Researcher: This site on CutA, a bacterial divalent-cation tolerance protein, mixes acidic, basic and aromatic side chains across strands, loops and a helix. How can an antibody Fv complement so varied a surface?

The target is: MEQAALVYTTWPSVVEAEAAGLALIEATLAACVNILPGMRSIYRWEGVVERAQETVMIVKTNTTRSDAVVAAVRARHPYKTPAIVVVPVTGGEPAYLAWIITETAE

The starting Fv is: VH: EVQLLESGGGLVQPGGSLRLSCAASGFNFLSFDQMWVRQAPGKGLEWVSGIIINIDSIVYADSVKGRFTISRDNSKNTLYLQMNSLRAEDTAVYYCAYTTLHTHDMDGKAIWGQGTMVTVSS VL: DIQMTQSPSTLSASVGDRVTITCRASQSIFNFLAWYQQKPGKAPKLLIYKARRLESGVPSRFSGSGSGTEFTLTISSLQPDDFATYYCQQFDDGFTFGQGTKVEIK

Structure prediction before any mutation:
């Protein structure tokens, strides 16, 4: 059964996120991408709390495409270990979810 | 290999204009903050203008606002600085610099050009 | 513009000395601070970024500390190669440098 999924990704720049997002749309791997520049992360690194500045791209796709999305994002990503996280969609507005499935068919 | 090559410096009279160029090669420059930094003879480093790559936003130092314009051409991997209404105090070596210091997962790097001399004199 | 104030402006030291240089920001810049070394006639060289992270290939006698508005560069045992001018740079908003600290042989 086909279901919607989100793929959460982070990028060093809005320009790189936009290029990757367009490529995913053109390859029919995503119905939509949302790109949010100016994200601040807070994390612990070697015992110290640090901050960073990054861009979030959220990919709206089909569970049947999610492995291909992960591979496509990794292939063009400038990080050695990029943040790429698949999030299952367990519900939502039915017509919107159906649209995601339709646009990522095949 | 990794290179930044500045050009466009020279001698110009006060009130004149120059356009500096910085050609980048050999690295993933779209992950980098991009900037112009100048150093007057015998003086310290002074930031002039930059692009905050995360948000693709242009910023200027107060001392050059309204007179200088930074731009880039991604198809040519080139950063520019258009300098108008030049003054004697703008005399300096101008460096371009690309840095990626801001992210969680990339190792920090700073790449500097060799500098190009701008002399503003009657 | 965020102002960066270094002290001292000039420092005389002998090989083997512990050297401390401070940098103060006019507002909080969190950990968005870098330290550079510059020798005459050469472009600056990155030493430390994010206040405490050592750049690859930089000797471990260099260390950085601080967050917010107060930052310190320490050279634990000064070597002949370390006689140079040192700059801090903030990269939170813009890319402002401190005025520099010249480390001279005593």

Modeller: Each change's effect is inferred from a modelled complex, so structures and outcomes alike are computed, not measured. Numbering is sequential along each chain. Antibody residues carry VH or VL, and unprefixed residues are the target's. Each mutant is compared with the baseline, the best design so far.

Researcher: Is any binding penalty predicted from VH N54S with VH M106L?

Modeller: None; it's a large predicted bonus, and this becomes the baseline. In CDR-H2, VH N54 hydrogen-bonds to T55 and pairs backbones with V14. The serine keeps only the backbone bond to T55, but bonds to Q53 and pairs with G38, while VH I53 takes over V14. The smaller residue may let the loop seat better. In CDR-H3, VH L106 rests on P12 and Y79 as methionine does. Neither change can take the credit alone.

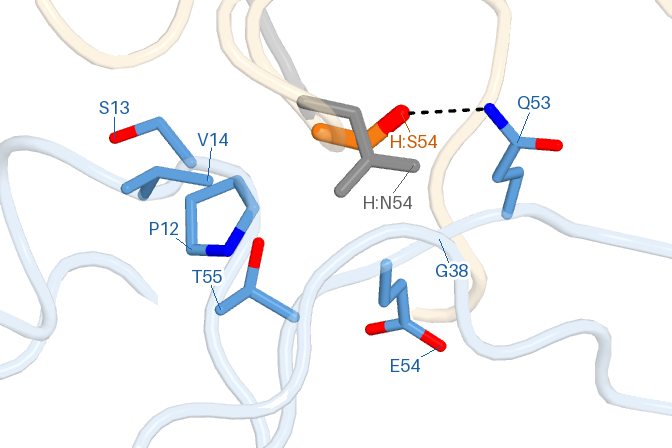
VH N54S near target V14, G38, Q53 and T55, with the old side chain gray, the new one orange and target residues blue. These views use one predicted model apiece and draw its polar contacts as dashes; some don't hold up in repeat predictions, and the text doesn't count them.

Researcher: Should VH S31N with VH D105E keep, gain or lose binding?

Modeller: It is likely to lose binding, so the baseline stays. In CDR-H1, VH S31 lies against P12 and hydrogen-bonds to E16; asparagine gives up both for P78. VH E105 touches Y79 just as aspartate does, though VH T103 loses that ring. The missing E16 bond may contribute.

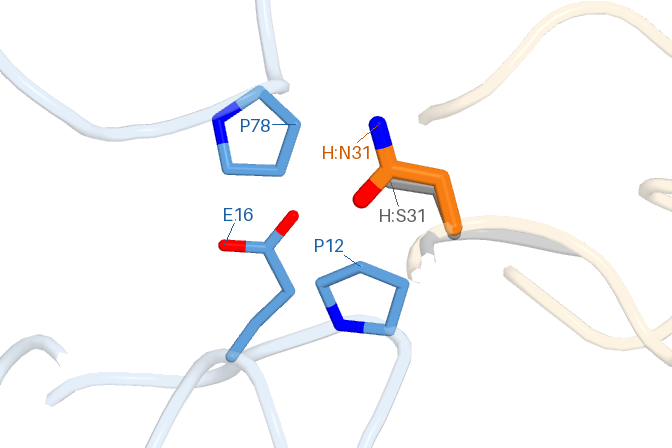
VH S31N with target P12, E16 and P78.

Researcher: Label VH I53A, VH I55S, VH H102R and VL I29V together as a predicted gain, loss or neutral.

Modeller: Gain, and all four carry forward. VH A53 retains the S13 contact and V14 backbone bond, while VH S55 only grazes the P37 that isoleucine covers. In CDR-H3, VH R102 drops histidine's bond to the P12 backbone, keeps the backbone pairing with Q53, and adds packing and another hydrogen bond there. VL F32 and VL D92 also engage Q53, although VH S54 loses its bond to it. VL position 29 has no steady contact either way. Less CDR-H2 bulk and a closer hold on Q53 could both help.

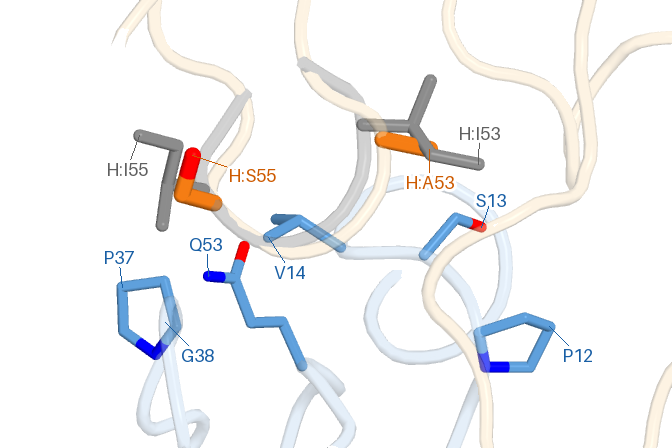
VH I53A and VH I55S beside target S13, V14, P37 and G38.

Researcher: Do the predictions penalize VH S55Y with VL R53K?

Modeller: Yes, and the baseline stands. Tyrosine reaches G38 and Q53, where serine hardly meets the target. In CDR-L2, lysine preserves arginine's salt bridge to E50 but loses its contact with W45. The ring's added contacts apparently do not make up for what is lost.

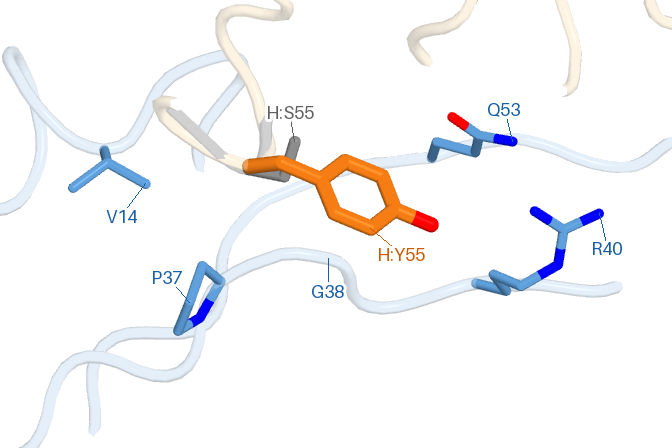
VH S55Y among target P37, G38 and Q53.

Researcher: What is expected to happen to binding with VH A53N and VL R53F?

Modeller: It is likely to weaken, so neither is kept. Asparagine makes the same S13 and V14 contacts as alanine. Phenylalanine lies against E50, but cannot form arginine's salt bridge and misses W45. Removing a positive partner from that acid is a plausible cost.

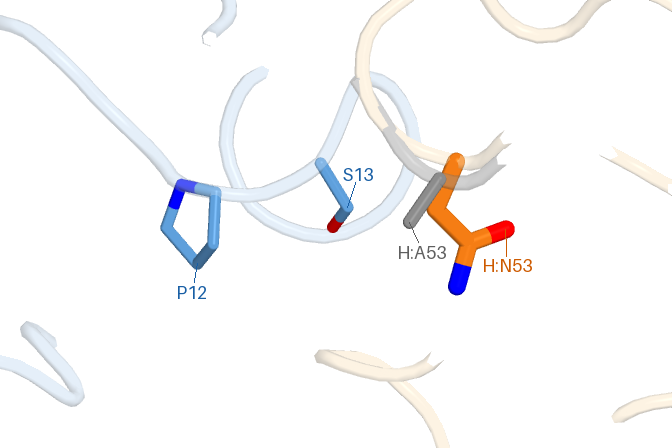
VH A53N next to target P12 and S13.

Researcher: How would you label VH A53K with VH R102L?

Modeller: A large predicted loss; the baseline holds. Lysine adds P12 to alanine's contacts, while VH S31 loses it. Leucine retains only arginine's backbone pairing with Q53, and VL D92 also loses its bond there. Crowding near P12 and a poorer polar network around Q53 may both matter.

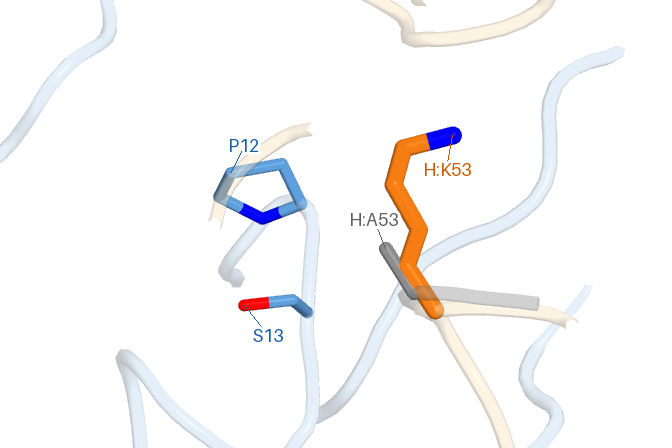
VH A53K alongside target P12 and S13.

Researcher: Is there a predicted cost to VH A53V with VL N31D?

Modeller: None; it's a predicted bonus, and both join the baseline. Valine keeps alanine's S13 and V14 contacts. In CDR-L1, aspartate keeps asparagine's bond to the R51 backbone but stops packing on E50 and R51. VL K50 now forms a salt bridge with E50, and VH H104 meets W45. These neighbouring gains may explain the result, though VH D105 also ends up near the like-charged E54.

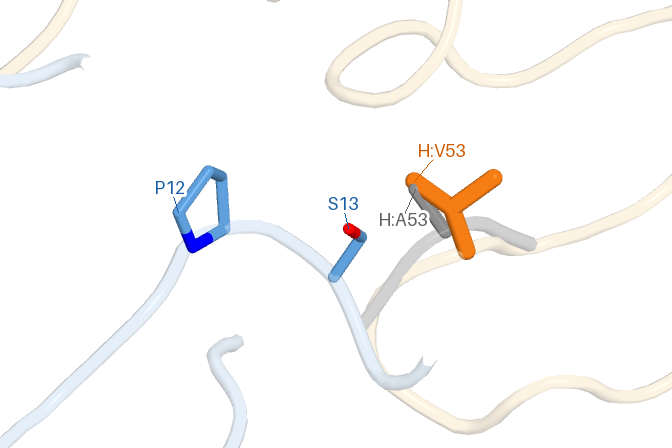
VH A53V by target P12 and S13.

Researcher: Is VH S31N with VL F30E expected to keep, gain or lose binding?

Modeller: It is likely to lose binding, and is set aside. Asparagine trades serine's E16 hydrogen bond for one to S13, and touches P12, E16 and P78. In CDR-L1, glutamate keeps phenylalanine's contact with R51 and adds salt bridges to R40 and R51. Those look favorable, but exposed charges must shed water to pair and may yield little.

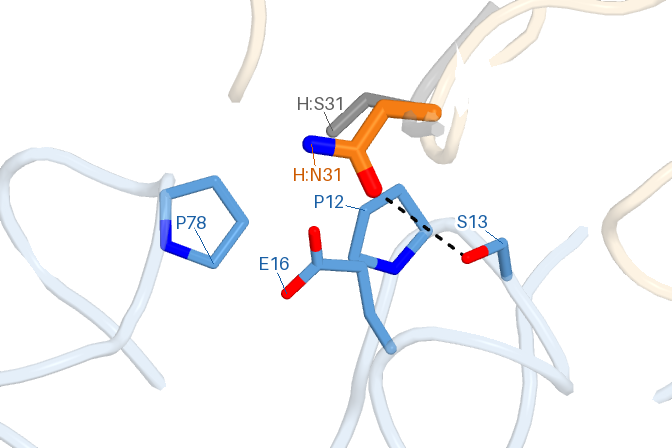
VH S31N amid target P12, S13, E16 and P78.

Researcher: Give me the predicted label for VH V53L with VL F30Y.

Modeller: Loss, leaving the baseline as it is. Leucine has valine's contacts with S13 and V14, and tyrosine lies on R51 like phenylalanine. The contacts do not explain this one.

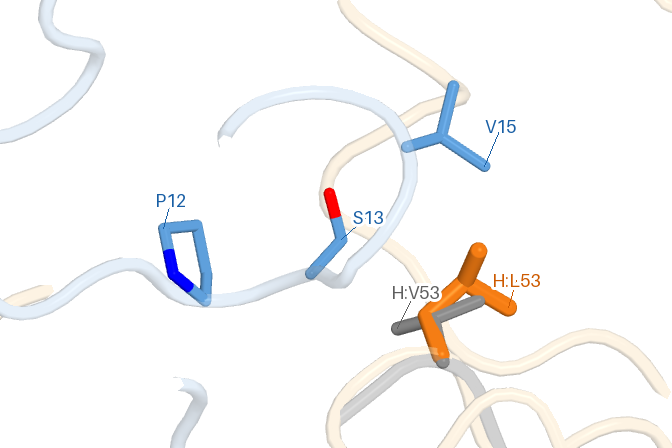
VH V53L near target P12, S13 and V15.

Researcher: Any predicted penalty from combining VH S31R, VH D105V, VL F30I and VL R53V?

Modeller: Yes, a large one, so none is kept. VH R31 turns serine's bond to E16 into a salt bridge, but VH N28 loses its own bond there. VH V105 stays on Y79 and removes the charge near E54, and VL I30 stays on R51. VL V53 has no steady contact, and E50 loses its salt bridges to both VL R53 and VL K50. That may outweigh the gains.

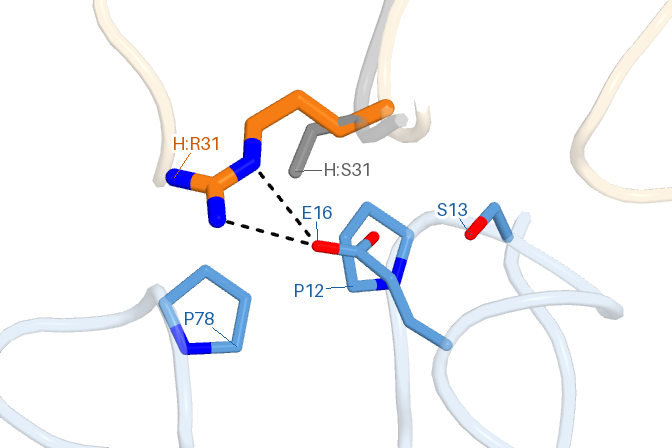
VH S31R with target P12, E16 and P78.

Researcher: Which way should binding go with VH S31P and VH D105T?

Modeller: Down, by prediction, and the baseline remains. Proline touches P12 and E16 but cannot donate serine's hydrogen bond, and VH N28 loses its E16 bond too. Threonine keeps Y79 without aspartate's charge near E54. Any relief there seems too small to offset leaving E16 without these donors.

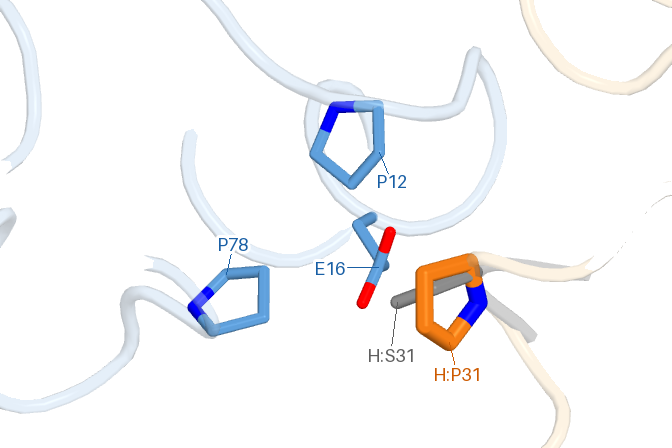
VH S31P beside target P12, E16 and P78.

Researcher: Gain, loss or neutral for VH L30R with VL F32L?

Modeller: A large predicted loss, and both are dropped. In CDR-H1, arginine repeats leucine's backbone bond to S13 and its packing on V15 and E16, with no salt bridge. In CDR-L1, VL F32 spans R51, A52 and Q53, whereas leucine reaches only R51. VL K50 also loses its bridge to E50. The broad ring probably suits that strand better.

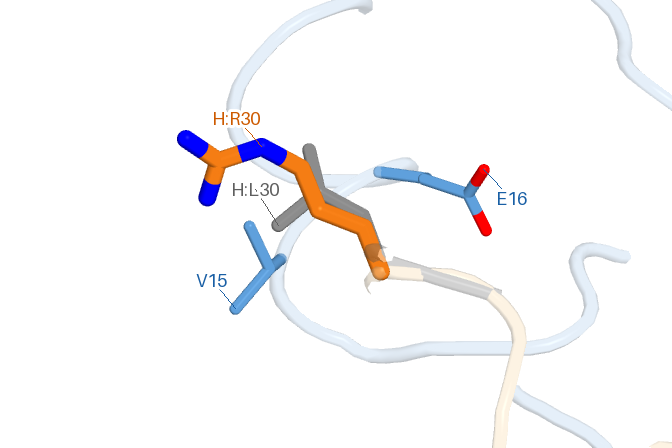
VH L30R against target V15 and E16.

Researcher: Do VH L30S, VH R102S, VH D105F and VL F30S together carry a predicted penalty?

Modeller: They do, so the baseline is unchanged. Each serine gives something up: V15 packing for VH S30, a Q53 hydrogen bond for VH S102, and most of the R51 contact for VL S30. VH F105 stays on Y79 without the charge near E54, while the VL K50 bridge disappears. Several modest losses may add up.

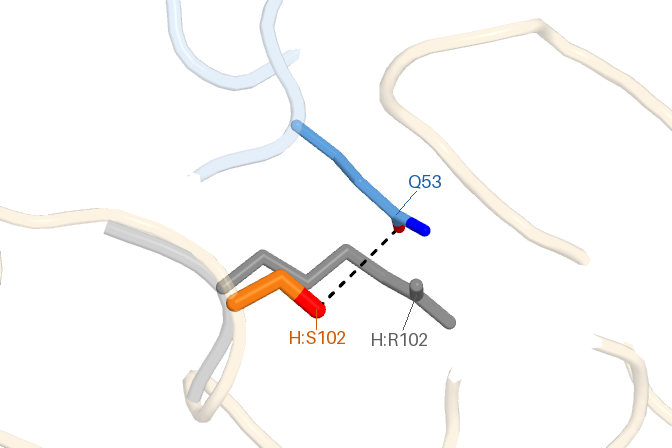
VH R102S at target Q53.

Researcher: What do you expect for binding with VH V53I, VH S55I, VH R102H and VL D31N?

Modeller: A large drop is predicted, and none carries forward. All four restore starting residues. VH I53 matches valine's contacts, VH I55 regains P37, and VL N31 again touches E50. VH H102 bonds to the P12 backbone but keeps only its backbone pairing with Q53. The VL K50 bridge goes, as do VH H104's contact with W45 and VL F32's with Q53. This supports the four replaced residues as a group.

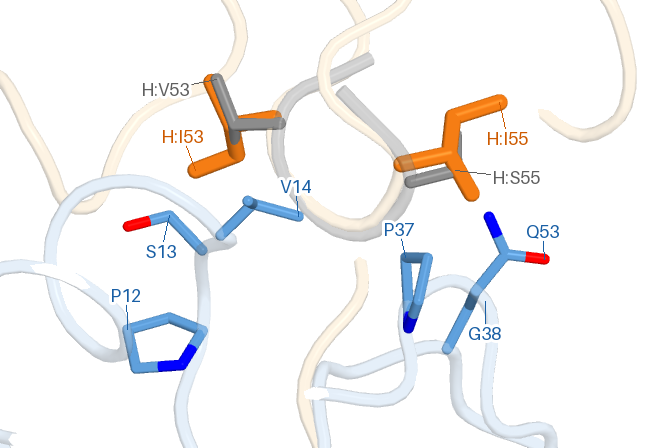
VH V53I and VH S55I near target S13, V14, P37 and G38.

Researcher: Label the prediction for VH S55G with VL F30N.

Modeller: Loss; we keep the baseline. Glycine, like serine, only skims V14, P37 and G38. Asparagine keeps phenylalanine's R51 contact and adds a hydrogen bond, yet the bonds from VL K50 to E50 and VL D92 to Q53 vanish. Those indirect losses could be responsible.

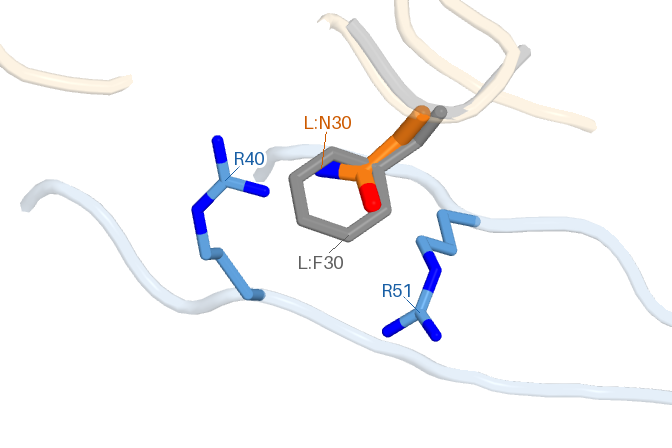
VL F30N with target R40 and R51.

Researcher: Is a penalty predicted for VH S55N, VH T103R, VL K50Y and VL D92N?

Modeller: Yes, a large one, and the baseline stays. VH N55 picks up P37. VH R103 leaves threonine's place on E54 and Y79 for P12 and a salt bridge to E16, while VH R102 loses its backbone pairing with Q53. VL Y50 forfeits lysine's bonds to E50 and the R51 backbone. In CDR-L3, VL N92 reduces the R40 salt bridge to a hydrogen bond and loses Q53. One new ion pair seems poor compensation for so much disruption.

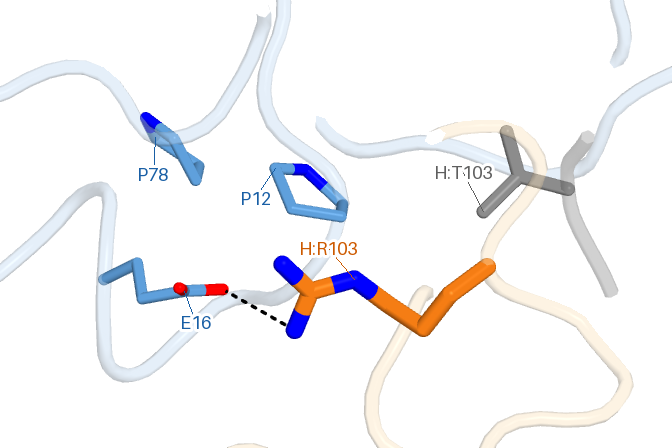
VH T103R near target P12, E16 and P78, with the old binder laid onto the new pose.

Researcher: Which design comes out best overall?

Modeller: The one carrying VH I53V, VH N54S, VH I55S, VH H102R, VH M106L, VL I29V and VL N31D. It is predicted to bind far better than the start, with a confidently modelled interface.

Its sequence is: VH: EVQLLESGGGLVQPGGSLRLSCAASGFNFLSFDQMWVRQAPGKGLEWVSGIIVSSDSIVYADSVKGRFTISRDNSKNTLYLQMNSLRAEDTAVYYCAYTTLRTHDLDGKAIWGQGTMVTVSS VL: DIQMTQSPSTLSASVGDRVTITCRASQSVFDFLAWYQQKPGKAPKLLIYKARRLESGVPSRFSGSGSGTEFTLTISSLQPDDFATYYCQQFDDGFTFGQGTKVEIK

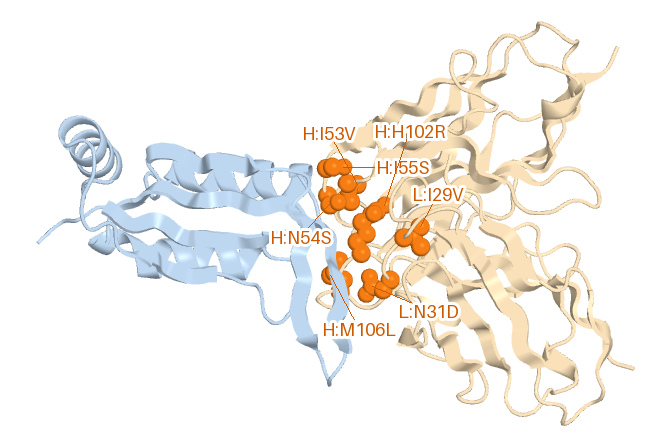
The whole final complex, with the target pale blue, the binder pale orange and side chains that differ from the start as orange spheres.

Researcher: What does this target want from a binder?

Modeller: The changes come in groups, so advice on any single position is inference. The predictions favor compact CDR-H2 residues, with VH V53 and VH S54 bonding through their backbones to V14, G38 and T55, and serine at VH 55. They favor hydrogen-bond donors for E16 at VH N28 and VH S31, and nonpolar cover from VH L30 on V15 and VH L106 on P12 and Y79.

Along the target's strands, they favor VH R102 holding Q53, VH H104 against Y43 and W45, VL D31 bonding to the R51 backbone, and the rings of VL F30 and VL F32 on R51. The favored charges are positive at VL 50, VL 52 and VL 53 for E50, and negative at VL 92 for R40.

They argue against side chains larger than valine at VH 53, replacing VH S31, shrinking VL F32, and stripping E50 of its partners. Mutants that add salt bridges at VH 31, VH 103 or VL 30, or remove the charge at VH 105, all fare worse, so the predictions favor preserving the existing network over adding one attractive contact.